# An antibody Fv against a stress-response barrel protein

The starting design was an antibody Fv that sat across the loops and neighbouring strand and helices of its target, a stress-response A/B barrel domain-containing protein from Desulfovibrionaceae.

Target: MLKHIVWWTLKDEAEGATGAENGRKMLEMLRGLEGRIPSLRSIDVSMEFLGSTTEPCQIILLSTHDDAEGLKAYAEHPEHMKCVEFIKKIVASRKAIDFIV

Starting design: VH: DVQLQESGPSLVKPSQTLSLTCSVTGDSVTSNAWSWIRKFPGNRLEYMGYVTRRGDTGYNPSLKSRISITRDTSKNQYYLDLNSVTTEDTATYYCANNNSGYWGQGTLVTVSA VL: DIVLTQSPATLSVTPGNSVSLSCRASQSVLKALHWYQQKSHESPRLLIKYVSKRLSGIPSRFSGSGSGTDFTLSINSVETEDFGMYFCQQVVQQPFTFGGGTKLEIK

In silico complex, binder last:
Amino acid sequence: MLKHIVWWTLKDEAEGATGAENGRKMLEMLRGLEGRIPSLRSIDVSMEFLGSTTEPCQIILLSTHDDAEGLKAYAEHPEHMKCVEFIKKIVASRKAIDFIV
Amino acid sequence: DVQLQESGPSLVKPSQTLSLTCSVTGDSVTSNAWSWIRKFPGNRLEYMGYVTRRGDTGYNPSLKSRISITRDTSKNQYYLDLNSVTTEDTATYYCANNNSGYWGQGTLVTVSA
Amino acid sequence: DIVLTQSPATLSVTPGNSVSLSCRASQSVLKALHWYQQKSHESPRLLIKYVSKRLSGIPSRFSGSGSGTDFTLSINSVETEDFGMYFCQQVVQQPFTFGGGTKLEIK
């Protein structure tokens, strides 16, 4: 099983909205992918961070897939690409880790 | 191992509601997304809908006004309700995980007066 | 809905020969296409996911190819255990539609 972790920081303002407003919209869009993309076994998205957090992060995603081909199918899926088009407009930074368990 | 088992009536009268249960073992019903698929006489398969880990549903538009998929986490089961059935709903019904790697054995439901 | 058309509807083959089964989509499904086998009185069995990835335990005589709208399941040196129905399924958008199936008969 493959785990995909992505965390972002957001622009202070973009698309006529604050980073907080854009982050909430992004969170709702990403959570809505579950069930619509079969290769996406699970997806968890949060904007709620504990004070112990050391990385600059405003929104984090954890998804699971069967394997690398499943991750690729998720990444290329039209429903995911709709999210990517919005995320590109509002994101300041992005980091990702992909690992096998 | 994950195992799925359908149960419910084999005969339903027209205009009634078809109600089926899928019992899940080897996994929690809240740890995956689950679906219902049916096979008509003549070997046509139809994807009916799904329920997610969070309880959200999505339905085939051809069934949207008649279909409901629910679950009971305490029994580790999920359910299909299909309202207002006709003889055209006669099919073998399968429960499956949403990535379709695990299928139940199937249950034939005949809709007849 | 995305319509998947499988051909031929029935394919008769002598064991040891090779066959190809076709699945054609009404619009691009990228590589989001799965192949299933269903034998009499059994549930469908996932053979190949994402066009070409065989599941664990599936014999290497099964292979898949294609992208976009045209897909092929190939079976090299068909064995008597391979007879049954074969279905393709698109998993690019809901509802995840299936093809009408190809019946493989052993001659």

Binding was never measured; every structure and outcome here was computed. Numbering runs sequentially along each chain.

The heavy chain faced target E34, G35 and the strand from S42 to D44. The light chain covered target R36 to S39 and reached across to D66, E69, H77 and P78. Each mutant was built on the running best, initially this design, and compared with it.

## The CDR3 loops and their neighbours

The first swap was light-chain V92→K, in CDR-L3, where valine lay against target P78 and hydrogen-bonded through its backbone to H77. Predicted affinity was lower. The complex could not be modelled reliably, but a long, charged side chain may suit that proline surface poorly.

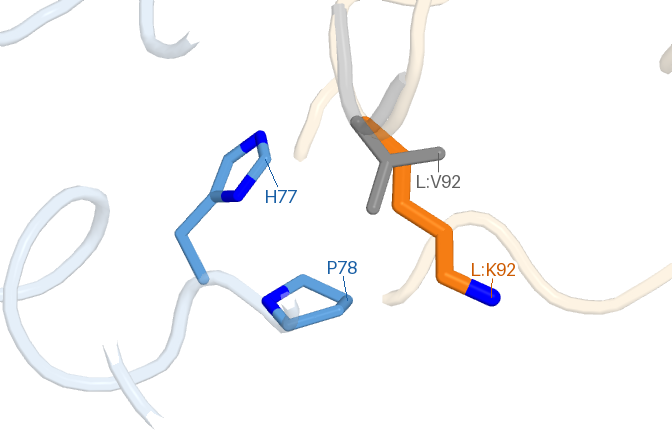
Light-chain V92→K beside target H77 and P78, with the old side chain gray, the new one orange and target residues blue. The close-ups each come from a single predicted structure, whose polar contacts are dashed; the text counts only contacts that most of the models share.

Heavy-chain N99→H replaced a CDR-H3 asparagine that grazed target P38, R41 and D66. This mutant was predicted to bind worse. Its placement was uncertain, leaving no contacts to explain why.

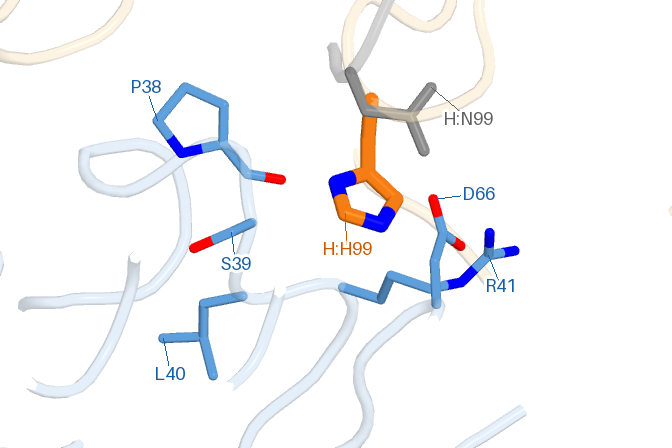
Heavy-chain N99→H near target P38, R41 and D66.

Next came heavy-chain R53→Q + light-chain V92→H. The CDR-H2 arginine formed salt bridges with target E34 and D44, while the valine met P78. The pair was inferior by the score and gave no dependable pose. Lost charge pairing or a misfit beside the proline could have been responsible.

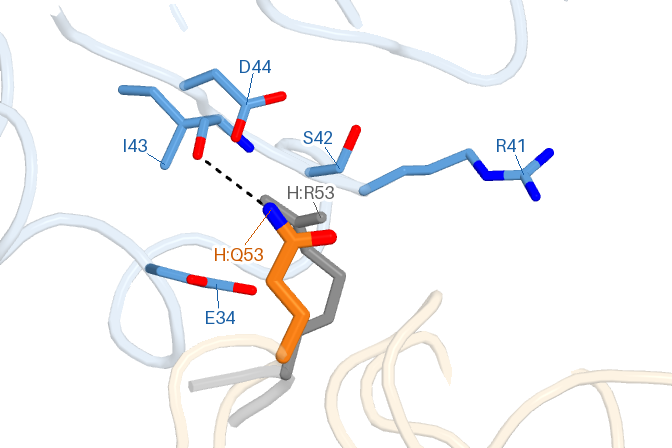
Heavy-chain R53→Q with target E34, S42 and D44.

Light-chain L30→R + Y50→F altered a leucine resting on target P78 and a tyrosine against S39 and A73. Predicted affinity fell, and the binding geometry was unresolved. Either the added charge or the missing hydroxyl may have hurt. The starting design remained the running best.

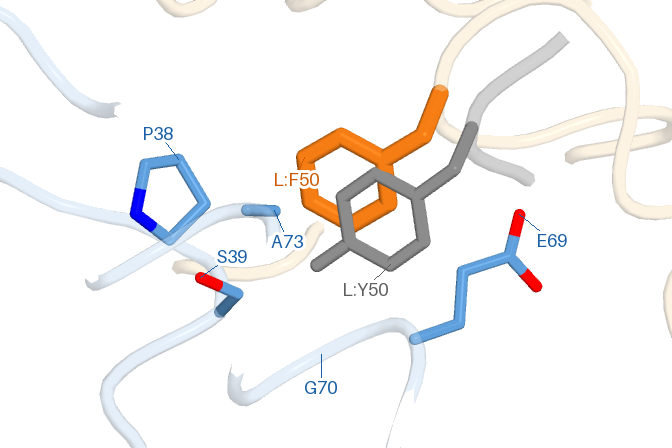
Light-chain Y50→F among target S39, E69 and A73.

## Around target E34 and R41

Heavy-chain A33→V enlarged a CDR-H1 residue that had no consistent contact with the target. The mutant was predicted to bind better and became the running best. Valine reached target E34, suggesting that its extra methyl groups filled a small gap.

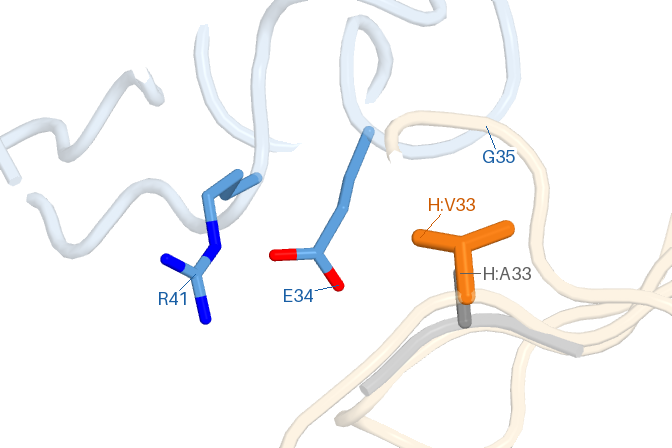
Heavy-chain A33→V near target E34, G35 and R41.

Heavy-chain N99→D + S100→D put two acids into CDR-H3, where the asparagine skimmed target P38, R41 and D66 and the serine had no regular partner. Predicted affinity was about the same, and neither swap was kept. Heavy-chain D100 formed a salt bridge with target R41, but D99, while meeting P38, sat near the negative D66. Attraction and repulsion may have cancelled.

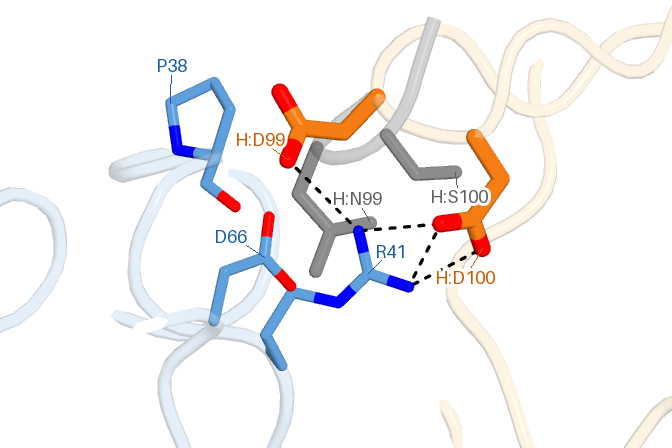
Heavy-chain N99→D + S100→D with target P38, R41 and D66.

Heavy-chain R53→P removed the arginine that bridged target E34 and D44. By the score it was roughly a tie, so arginine stayed. Proline still lay against target E34 and S42, while heavy-chain D27, S31 and N32 picked up target R41. Those contacts may have compensated for the missing salt bridges.

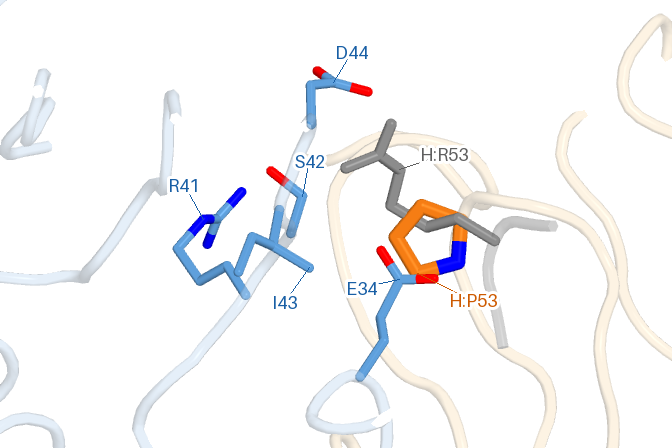
Heavy-chain R53→P with target E34, R41, S42 and D44.

## Around target P38 and P78

Light-chain V91→K + F96→Y changed two CDR-L3 residues that pressed on target P38, the phenylalanine also meeting R36. Predicted affinity was far lower, with no trustworthy pose. Bringing a charge and a hydroxyl into a nonpolar contact was plausibly costly, though their effects could not be separated.

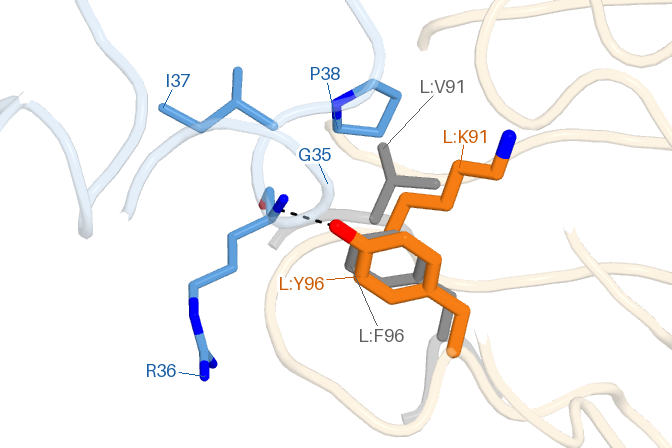
Light-chain V91→K + F96→Y along target G35 to P38.

In light-chain A32→N + L55→V, neither original residue touched the target consistently. The mutant was superior by the score, and both swaps joined the running best. The asparagine only brushed target H77 and P78, and the valine made no lasting contact, so the contacts left the gain largely unexplained.

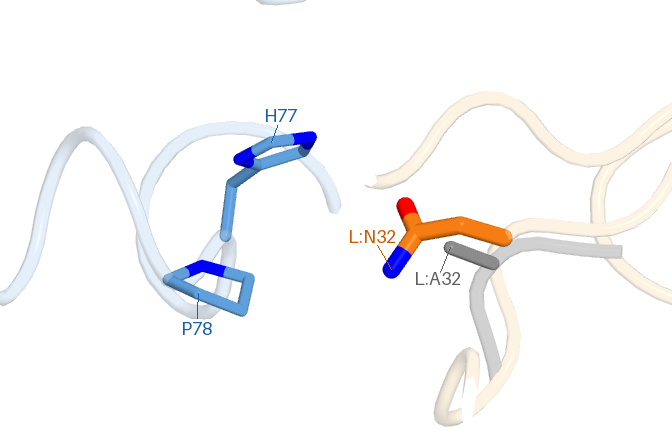
Light-chain A32→N beside target H77 and P78.

Heavy-chain V33→I + light-chain V92→I lengthened two valines, which rested on target E34 and P78 respectively. The pair was predicted to bind worse. Yet heavy-chain I33 additionally reached target G35, and light-chain I92 made a backbone hydrogen bond to H77. Despite the added contacts, one site may have had too little room.

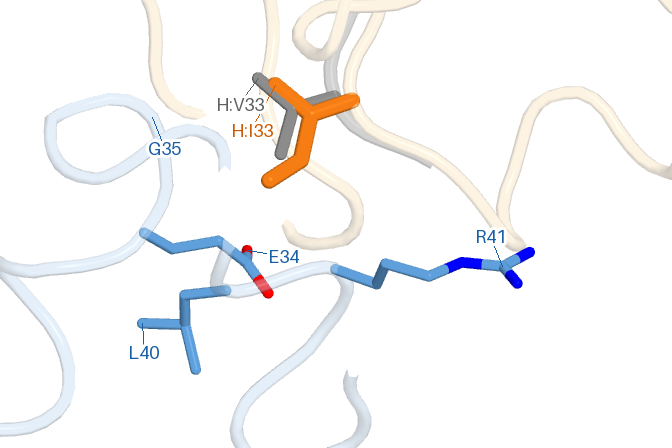
Heavy-chain V33→I near target E34 and G35.

Heavy-chain R53→K + light-chain V91→Y exchanged the arginine paired with target E34 and D44 and the valine on P38. Predicted affinity hardly moved, and the running best stood. Lysine kept the salt bridge to D44, and tyrosine preserved both the P38 contact and a backbone hydrogen bond to target H77. Light-chain position 91 apparently had space for a ring, at least in this pairing.

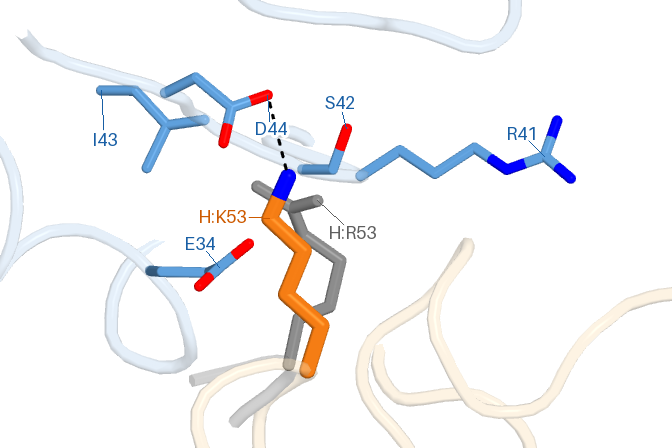
Heavy-chain R53→K with target E34, S42 and D44.

## CDR-H3 and the target's G35 to R41 stretch

Heavy-chain N98→F + light-chain V92→A replaced an asparagine in glancing contact with target G35 and P38, and trimmed the valine on P78. Predicted affinity was higher, and both swaps were carried forward. The phenylalanine lay along target G35, R36, I37 and P38, while the alanine only skimmed H77 to E79. A broad ring covering the loop is a plausible cause, but neither swap was tested alone.

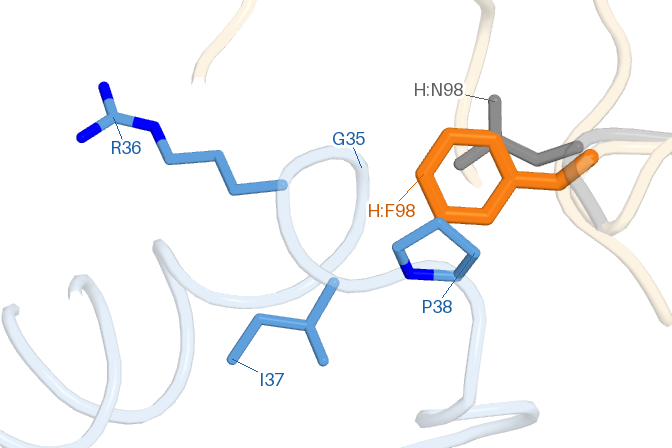
Heavy-chain N98→F along target G35, R36, I37 and P38.

Heavy-chain S100→T added a methyl group to a serine with no stable target contact. This mutant was superior by the score and became the running best. Threonine itself just grazed target R41, but neighbouring heavy-chain N99 now leaned on R41 and hydrogen-bonded to the backbone of P38 and L40. The branched side chain probably helped by shaping CDR-H3.

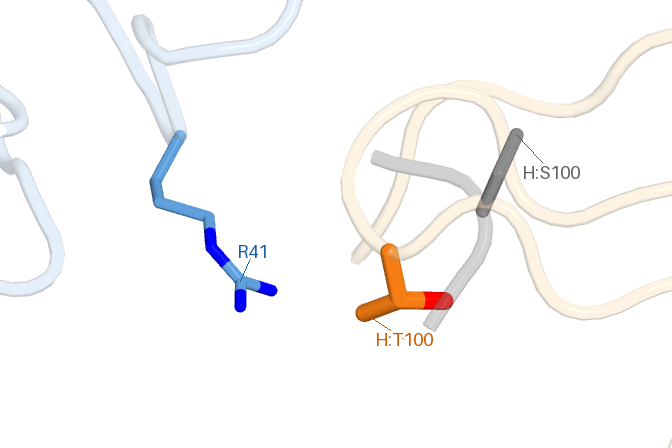
Heavy-chain S100→T beside target R41.

## Across CDR-H2, CDR-H3 and the light chain

Heavy-chain D56→R + light-chain R54→L changed two charged residues, neither in regular contact with the target. The mutant was predicted to bind about as well and was not retained. The new arginine came just within reach of target R31 and G32, and the leucine found no partner. Both sites seemed peripheral.

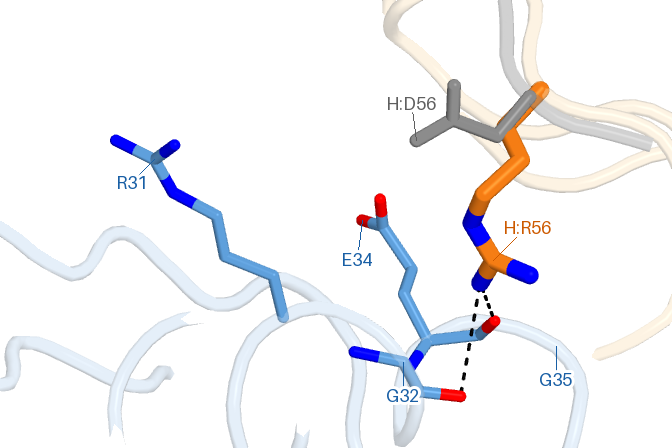
Heavy-chain D56→R near target R31 and G32.

Heavy-chain F98→S + light-chain N32→I replaced the ring spanning target G35 to P38 and the asparagine at the edge of H77 and P78. The result was far inferior by the score. Serine kept only a faint touch on P38, although isoleucine settled against H77 and P78. Uncovering the loop was the likelier cause, but the isoleucine may have contributed.

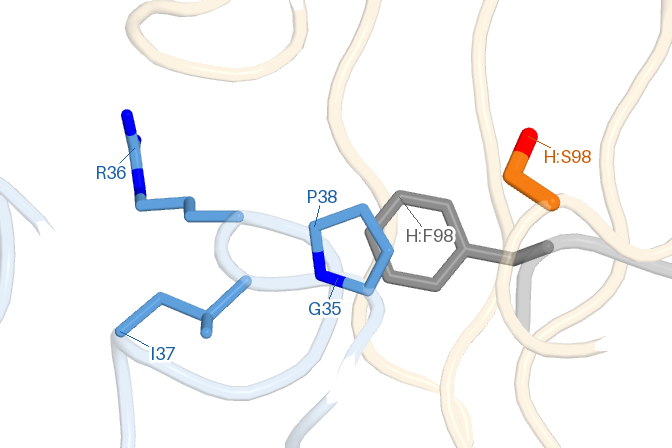
Heavy-chain F98→S along target G35 to P38.

Heavy-chain T52→H + R53→W put rings at adjacent positions that both contacted target E34, with the arginine also engaging S42, I43 and D44. This mutant was predicted to bind far worse and could not be placed with confidence. Since proline had been tolerated at 53, crowding or the loss of threonine seemed a better explanation than lost charge alone.

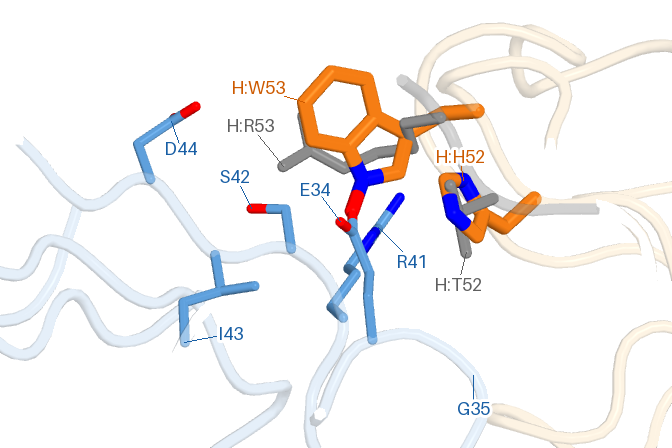
Heavy-chain T52→H + R53→W with target E34, S42 and D44.

Heavy-chain T100→N + light-chain A92→T changed two residues in marginal contact, the threonine with target R41 and the alanine with H77 to E79. Predicted affinity was far lower. Light-chain T92 gained a backbone hydrogen bond to H77 and closer contact with P78, but heavy-chain N99 lost its bonds to the target backbone, and light-chain Q94 came off R36. A disturbed CDR-H3 would fit, though either swap could have mattered.

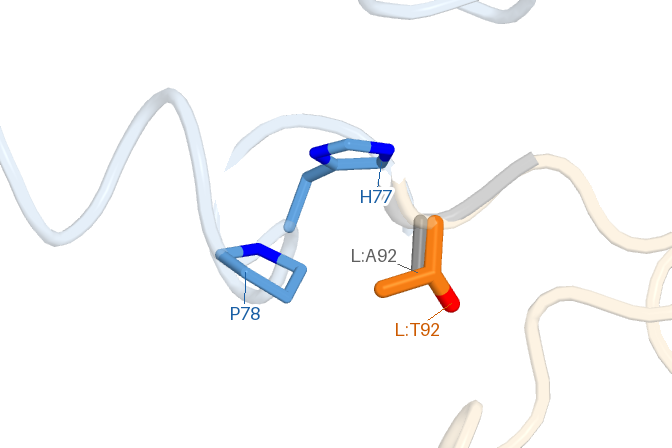
Light-chain A92→T beside target H77 and P78.

## The whole interface

The best design overall carried heavy-chain A33→V + N98→F + S100→T and light-chain A32→N + L55→V + V92→A. Its predicted affinity was far higher than the starting design's, and its interface was modelled with confidence.

Final design: VH: DVQLQESGPSLVKPSQTLSLTCSVTGDSVTSNVWSWIRKFPGNRLEYMGYVTRRGDTGYNPSLKSRISITRDTSKNQYYLDLNSVTTEDTATYYCANFNTGYWGQGTLVTVSA VL: DIVLTQSPATLSVTPGNSVSLSCRASQSVLKNLHWYQQKSHESPRLLIKYVSKRVSGIPSRFSGSGSGTDFTLSINSVETEDFGMYFCQQVAQQPFTFGGGTKLEIK

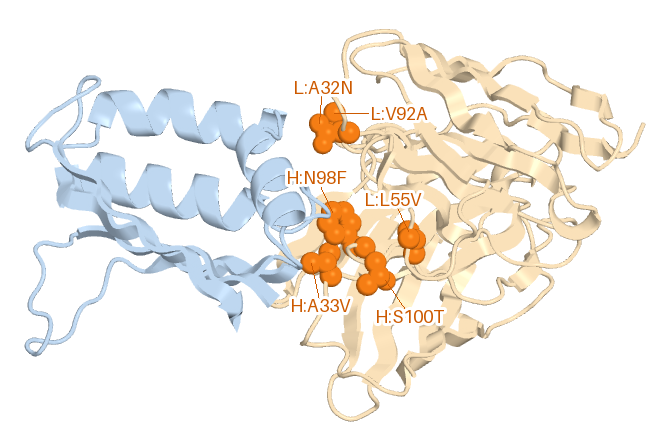
The final complex, with the target pale blue, the binder pale orange and side chains that differ from the start as orange spheres.

The predictions favored close coverage of the target from E34 to R41. On the heavy chain, that meant valine at 33 against E34, an aromatic ring at 98 over G35 to P38, and threonine at 100, which appeared to position N99 for hydrogen bonds to the target backbone. Heavy-chain R53 paired with target E34 and D44, although proline, or lysine in a double swap, did about as well.

On the light chain, they favored uncharged, largely nonpolar side chains at 91 and 96 around target P38, and a small one at 92. Light-chain N32 and V55 helped as a pair, for unclear reasons, while K49 and K53 met target D66 and E69 with complementary charge.

The predictions argued against lysine at light-chain 92 and histidine at heavy-chain 99. Less directly, through double swaps, they discouraged charge beside target P38 at light-chain 91, bulky rings at both heavy-chain 52 and 53, and giving up heavy-chain F98 or T100, even with added contact at target P78.